# Side-chain replacements in a minibinder for a glutaredoxin domain-containing protein

The starting design is a 90-residue minibinder that lays loops and helices across its target, a glutaredoxin domain-containing protein. All structures and binding outcomes here are computed, and none has been tested by experiment.

Target sequence: MVKMSSTGISERGQRRGMRRMRTLSQVSEQLESAETDFLLFSQTICPYCTRAERTLDAHGLTYTEVNLDHHDGLREAVVAETKHRTVPVVFDLRGNEPVFVGGSDHLLEYL

Starting binder: QLEKPPKKPFNFLKEKGLLPGEGPEPEPGSLENRLNPKKVVEALKKDPKLIEELIKVEAESDPEITEKDKEKEKEKVKEFVKYHLEKLAQ

This is the structural model for those sequences.
């Protein structure tokens, strides 16, 4: 049954997603719940976020915005996991695993 | 292009006492330049047009800003206020 490995989830991805969902970090929970091409961690006042969003729109890419002002502890978790201290904090979700892109200027170069 | 973040919106917020004003001057896009919820609520009571003033300042510093962008920014501030008023009422 599990040995058939012909499901839509790879054995590596399945093991990771199924066993770690209950103990996921706050960052991983946001990344796994998003169904868009990209995810941006933002703040209420974020001029660079507007620029990043325009860039994604121009490329026809969808995104999820997670406002750090509305989640207790998430800001600190993002800094701890990425070492990035500015907003936006951008992830590419199109592949099998999330890819940390960086900030708005990194996104421009990435695309 | 993103060579430098616009400073006018952050200067406006700092002058209104809505951002951290102590210590080294943080970069406008830094996580340290986050709104103080209690101060924002107090400021809105004193100046009900605060959101409109902020949007005007943002428009002056962003020549590509659209009406859609302005509405999105208004909604972000309203959601911030709504979220934190609910938490303060607890």
């Amino acid at each position: 049954m599990v040995k058939m490995s012909s499901t839509g989830i790879s054995e590596r991805g399945q093991r990771r997603g199924m066993r770690r969902m209950r103990t996921l970090s706050q960052v991983s929970e946001q990344l796994e719940s998003a169904e868009t091409d990209f995810l941006l961690f933002s703040q209420t006042i974020c001029p660079y976020c507007t620029r990043a969003e325009r860039t994604l729109d121009a490329h026809g890419l969808t995104y999820t915005e997670v406002n750090l002002d509305h989640h207790d502890g998430l800001r600190e978790a993002v800094v701890a996991e990425t070492k990035h201290r500015t907003v936006p904090v951008v992830f590419d979700l199109r592949g099998n695993e999330p890819v940390f892109v960086g900030g708005s200027d990194h996104l421009l170069e990435y695309l | 292009q993103l060579e430098k973040p616009p400073k006018k919106p952050f200067n406006f917020l700092k002058e209104k006492g809505l951002l951290p004003g102590e210590g080294p001057e943080p970069e406008p896009g830094s996580l340290e330049n986050r709104l103080n919820p209690k101060k924002v609520v107090e400021a809105l009571k004193k100046d009900p047009k605060l959101i409109e003033e902020l949007i005007k300042v943002e428009a002056e510093s962003d020549p590509e800003i659209t009406e859609k962008d302005k509405e999105k920014e208004k909604e972000k501030v309203k959601e911030f206020v709504k979220y934190h008023l609910e938490k303060l009422a607890q």

Binder L13, L35 and L54 gather around target I45, while the binder's N-terminal stretch covers target P47 and Y48. A loop bearing L31 and R34 meets target R75. Binder D62, E64 and D69 form salt bridges with target R54, and the fourth helix sets K72 and K76 against target E65 and F80 against target T44 and D69.

Each mutant is made from, and compared with, the best design so far, called the template.

## L31D

Is L31D likely to harm binding? No, it is predicted to help. Binder L31, in a loop, packs against target Q43, R75, R85 and V87 and makes a backbone hydrogen bond with R85. Aspartate gives these up for a salt bridge with R75, and binder N33 settles against target I45. A carboxylate plausibly suits this arginine-rich patch better than leucine does. L31D enters the template.

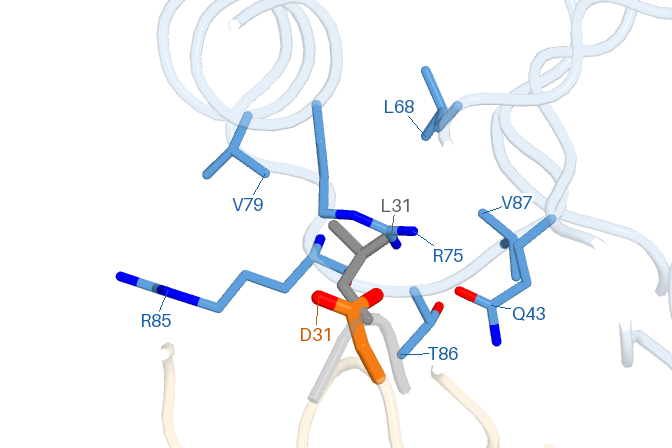
L31D near target R75, R85 and V87, with the old side chain gray, the new one orange and target residues blue. Throughout, dashed lines are the polar contacts of just the one model drawn; the text counts only contacts that most of the models share.

## F80V

Would the F80V mutant outcompete the template? No, it is expected to lose badly. Binder F80 reaches from the fourth helix to target T44 and D69, and with valine no reliable binding arrangement emerges. Valine probably cannot span that gap, and its branching near the backbone is less favorable in a helix.

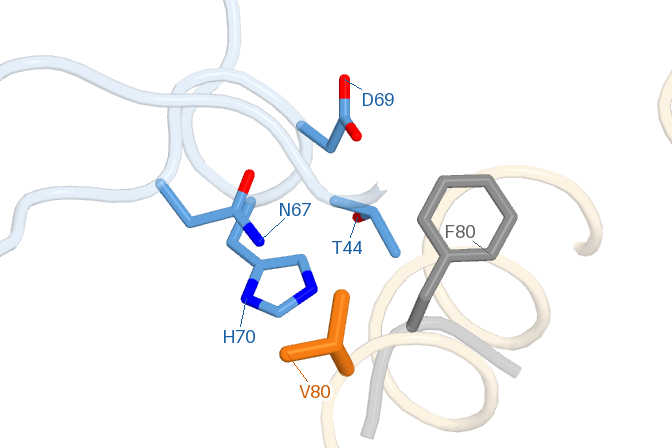
F80V, laid onto the template's pose, near target T44, D69 and H70.

## L54P

Does L54P cost us anything in binding? Yes, the predicted loss is large. Binder L54 rests on target I45 from the third helix, whereas the mutant cannot be placed on the target with confidence. Proline lacks the amide hydrogen that a helix needs, so it may disturb the fold as well as the hydrophobic contact.

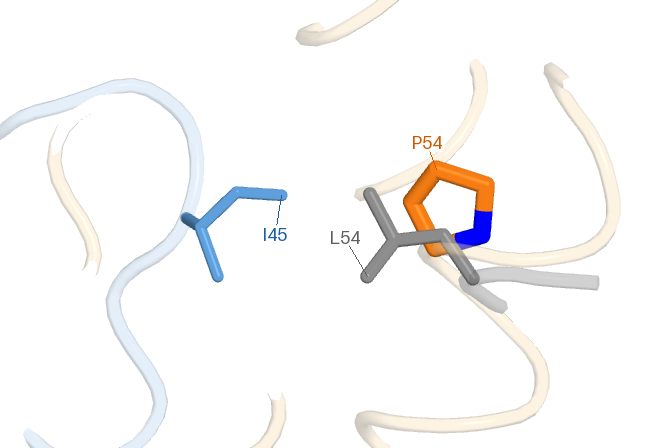
L54P beside target I45.

## E73A

Is E73A likely to be harmful? No, its predicted effect is neutral. Binder E73, in the fourth helix, only grazes target T44 and T50 in the template, and alanine keeps no lasting contact. Binder E58 gains contacts with target C46, P47 and T50, while others lapse, including binder L54 on target I45. The glutamate seems dispensable, but the template is unchanged.

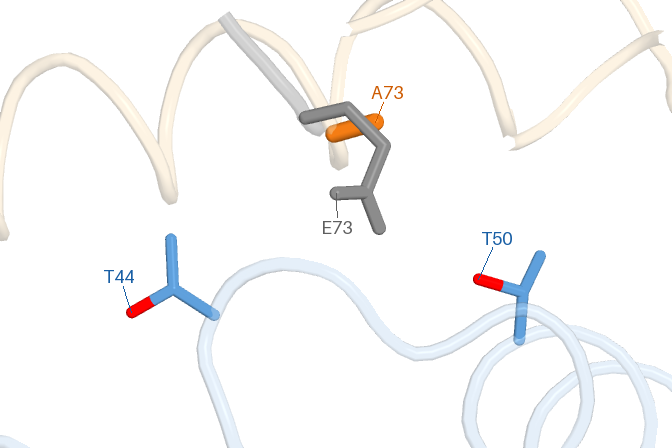
E73A near target T44 and T50.

## E64Y/E73K/K76Y

Would E64Y/E73K/K76Y outcompete the template? No, plausibly it would lose. At binder loop position 64, tyrosine gives up the salt bridge to target R54 and hardly reaches it. In the fourth helix, K73 packs on target T50, and Y76 trades lysine's salt bridge with target E65 for packing and a hydrogen bond. The lost charge pairs are a likely cause, though no replacement can be blamed individually.

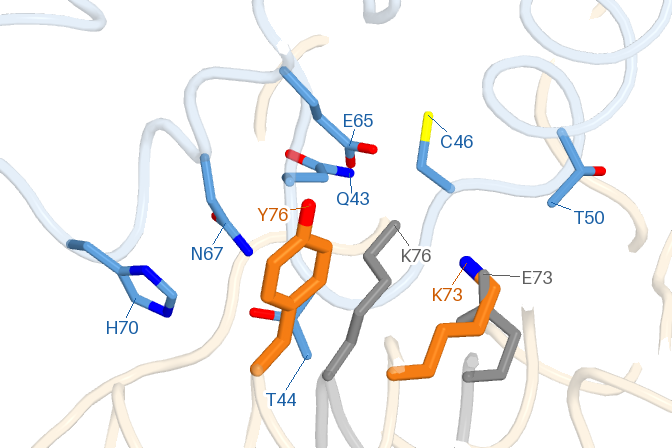
K76Y and E73K near target T44, T50 and E65.

## L2F/L54F

Does L2F/L54F cost any binding? No, modelled binding holds about level. Near the binder's N-terminus, position 2 just brushes target D105 with either side chain. Binder F54 packs on target I45 as leucine does, suggesting that this site accepts another large hydrophobic residue. With no clear gain, the template stays.

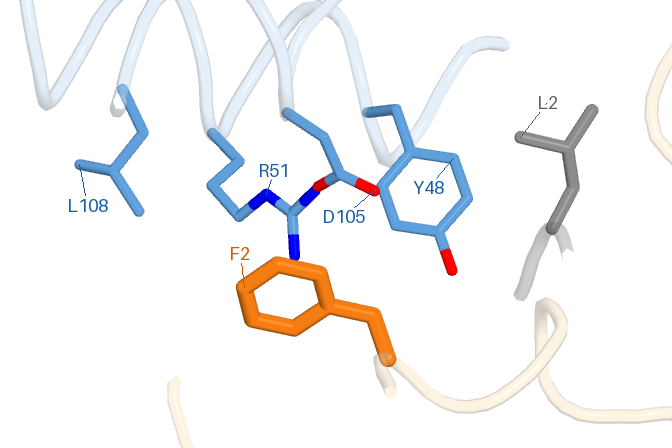
L2F near target Y48, R51 and D105, with the old binder laid onto the new pose.

## F80I

Is F80I likely to harm binding? Yes, the predicted harm is severe. As with valine, no dependable complex emerges once the binder's ring is gone from target T44 and D69. Isoleucine is strongly hydrophobic, so the position seems to need more than that, perhaps phenylalanine's reach and flat face.

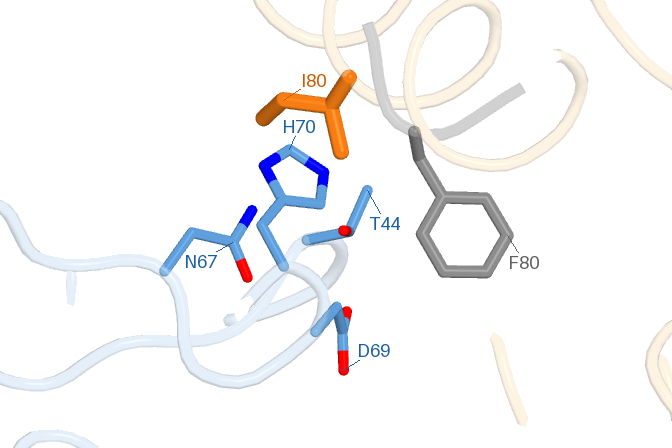
F80I, laid onto the template's pose, near target T44, D69 and H70.

## P20A/D31S

Would P20A/D31S outcompete the template? Yes, plausibly it would. Binder loop position 20 has no stable target contact before or after. Binder S31 replaces the salt bridge to target R75 with a hydrogen bond, so a small polar group appears sufficient there. The contacts do not explain the gain, which could come from either replacement. Both enter the template.

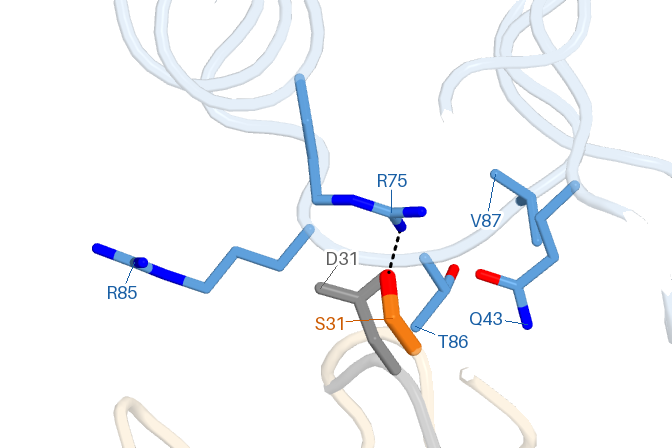
D31S near target Q43, R75 and R85.

## P5E

Does P5E cost us binding? Yes, a great deal in the prediction. Binder P5, in the N-terminal loop, packs on target Y48, and glutamate finds no lasting partner. The binder shifts, and its N33 and L54 both leave target I45. In this template, that wider rearrangement may matter more than the lost proline contact.

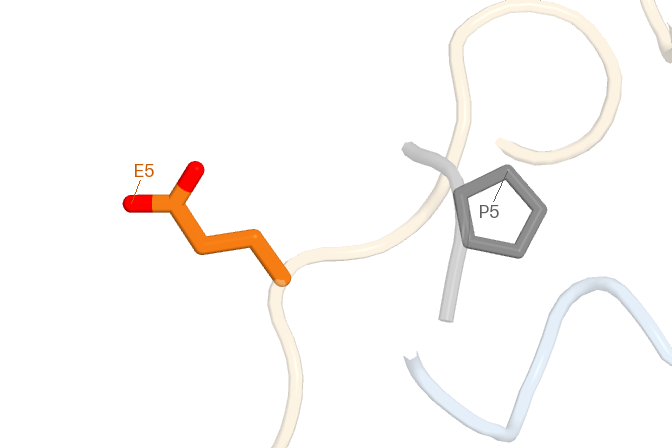
P5E, with the old binder laid onto the new pose and no target residue near enough to draw.

## E27G/S31L/N33S

Is E27G/S31L/N33S likely to be harmful? Yes, it is expected to bind far less well. All three lie in one binder loop. G27 loses glutamate's salt bridge with target R85, and S33 leaves target I45 to skim Q43. L31 regains its packing on target R75 and R85 but drops serine's hydrogen bond to R75. The binder moves, possibly because the loop loses several holds at once.

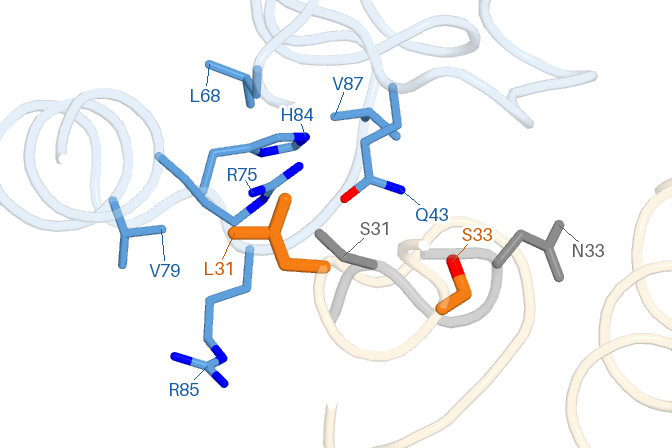
S31L and N33S near target Q43, R75 and R85.

## D62W

Would the D62W mutant outcompete the template? No, it is predicted to fall far behind. Binder D62, in a loop, pairs with target R54. Tryptophan ends up on another patch, target R75, V79, R85 and V87, as the binder repositions and its E64 also loses R54. The new packing apparently cannot repay the loss of the acidic anchor.

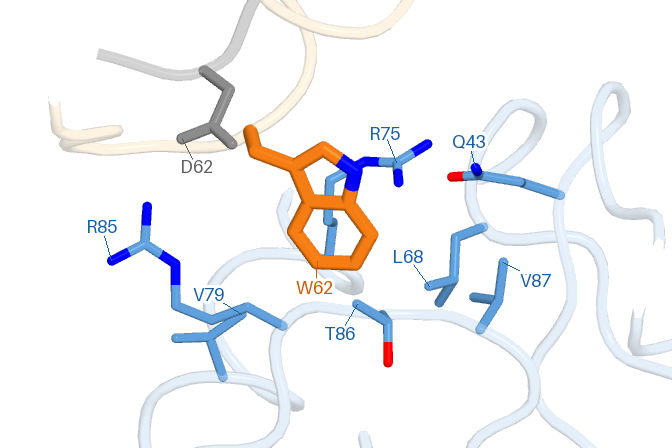
D62W near target R75, V79, R85 and V87, with the old binder laid onto the new pose.

## S31T/L54V/I65Q

Does S31T/L54V/I65Q cost anything? Yes, much of the predicted binding is lost. Binder T31 packs on target R75 and T86 and bonds to the backbone of R85, but lacks serine's hydrogen bond to R75. Binder V54 scarcely reaches target I45, which binder N33 also leaves. Binder loop position 65 remains marginal to target R54. The shorter side chain at 54 is a reasonable suspect, but is not tested alone.

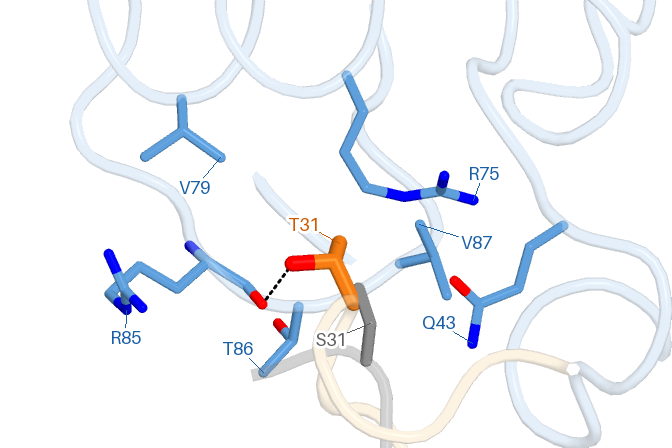
S31T near target R75, R85 and T86.

## R34H

Is R34H likely to harm binding? Yes, the prediction is weaker binding. Binder loop residue R34 packs on target R75 despite their like charges. Histidine keeps the packing and eases the repulsion, yet contacts lapse between binder N33, E64 and K72 and target I45, R54 and Y63, respectively, while others form. Arginine may help position the loop; the local contacts alone do not explain the result.

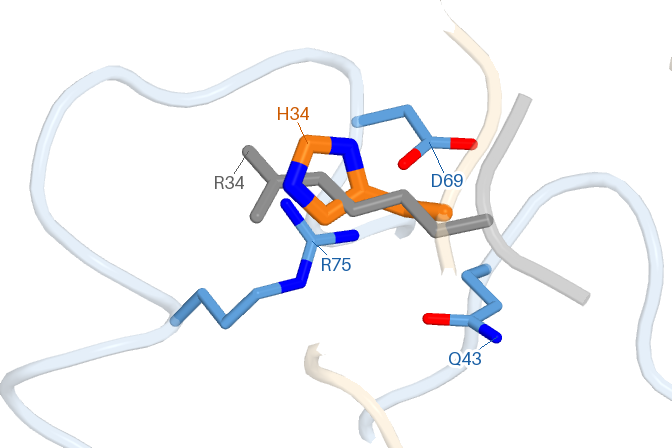
R34H near target Q43, D69 and R75.

## P5E/E73L/Y83R

Would P5E/E73L/Y83R outcompete the template? Yes, it is predicted to. Binder E5 again loses target Y48. In the fourth helix, L73 only grazes target T44 and I45, as glutamate does, and R83 takes over tyrosine's packing on target H70. Binder F80 now also meets H70 and binder E58 meets target P47, while binder K76 leaves target Q43 and T44.

Because P5E alone is so damaging, one or both of its companions presumably offset it, though the contacts do not reveal how. All three enter the template.

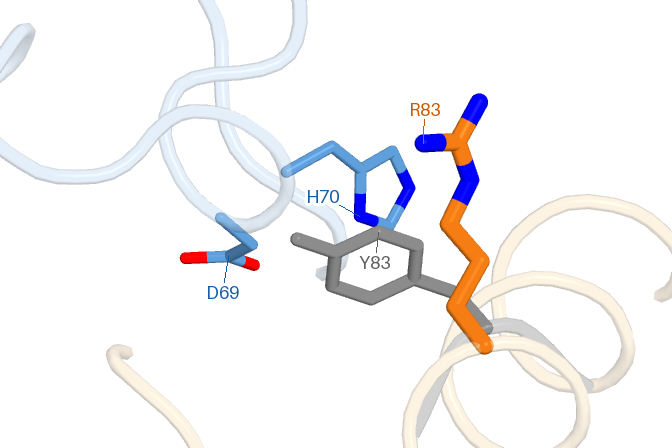
Y83R near target D69 and H70.

## K4Y/L54E/R83I

Does K4Y/L54E/R83I cost us binding? Yes, the computed loss is large. Binder loop position 4, previously unengaged, gains contacts with target D105, H106 and E109. However, binder E54 abandons target I45, binder I83 has little contact with target H70, and the whole binder shifts. A charge placed against hydrophobic I45 is a plausible cause, although the replacements are not separated.

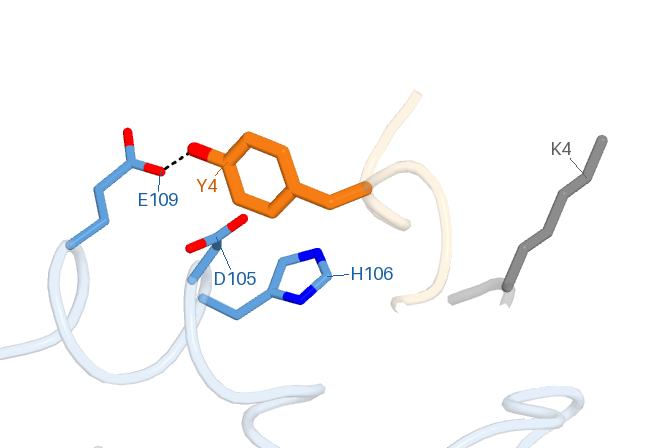
K4Y near target D105, H106 and E109, with the old binder laid onto the new pose.

## L73Q/E79Q

Is L73Q/E79Q likely to be harmful? Yes, binding is expected to weaken. In the binder's fourth helix, Q73 gains a hydrogen bond to the backbone of target T44, while Q79 loses glutamate's faint contact with target H70. Binder E58 also leaves target P47. The new bond may not repay the cost of stripping water from a polar group, but either replacement could be responsible.

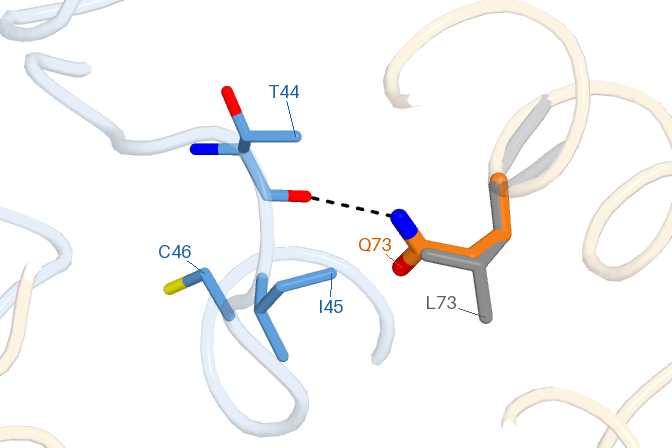
L73Q near target T44, I45 and C46.

## What this target wants

The best design carries P5E/P20A/L31S/E73L/Y83R relative to the start. Its predicted binding is far better, and its interface is modelled with confidence.

Final binder: QLEKEPKKPFNFLKEKGLLAGEGPEPEPGSSENRLNPKKVVEALKKDPKLIEELIKVEAESDPEITEKDKEKLKEKVKEFVKRHLEKLAQ

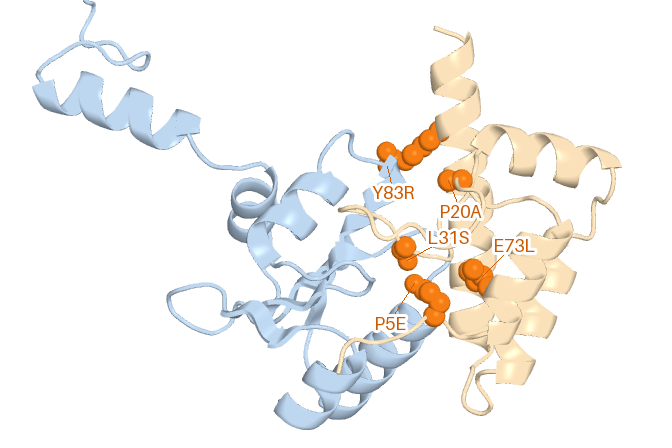
The final complex, with the target pale blue, the binder pale orange and side chains that differ from the start as orange spheres.

The predictions favor hydrophobic cover for target I45, supplied by binder L13, L35 and a large residue at 54, either leucine or phenylalanine. They favor phenylalanine at binder 80, against target T44, D69 and H70. Around these, binder D62 and D69 offer acids to target R54, and binder K72 and K76 offer bases to target E53 and E65.

Near target R75, the preferred designs have a small polar residue at binder 31 and retain R34, although S31 makes no steady contact in the final model. Binder L73 and R83 are supported only in combination, and position 5 depends on its context.

The predictions argue against valine or isoleucine at binder 80, proline at 54 and tryptophan at 62. Less directly, they discourage short or charged side chains at 54 and trading salt bridges for aromatic bulk. New contacts tend not to compensate when the binder slips off target I45 or R54.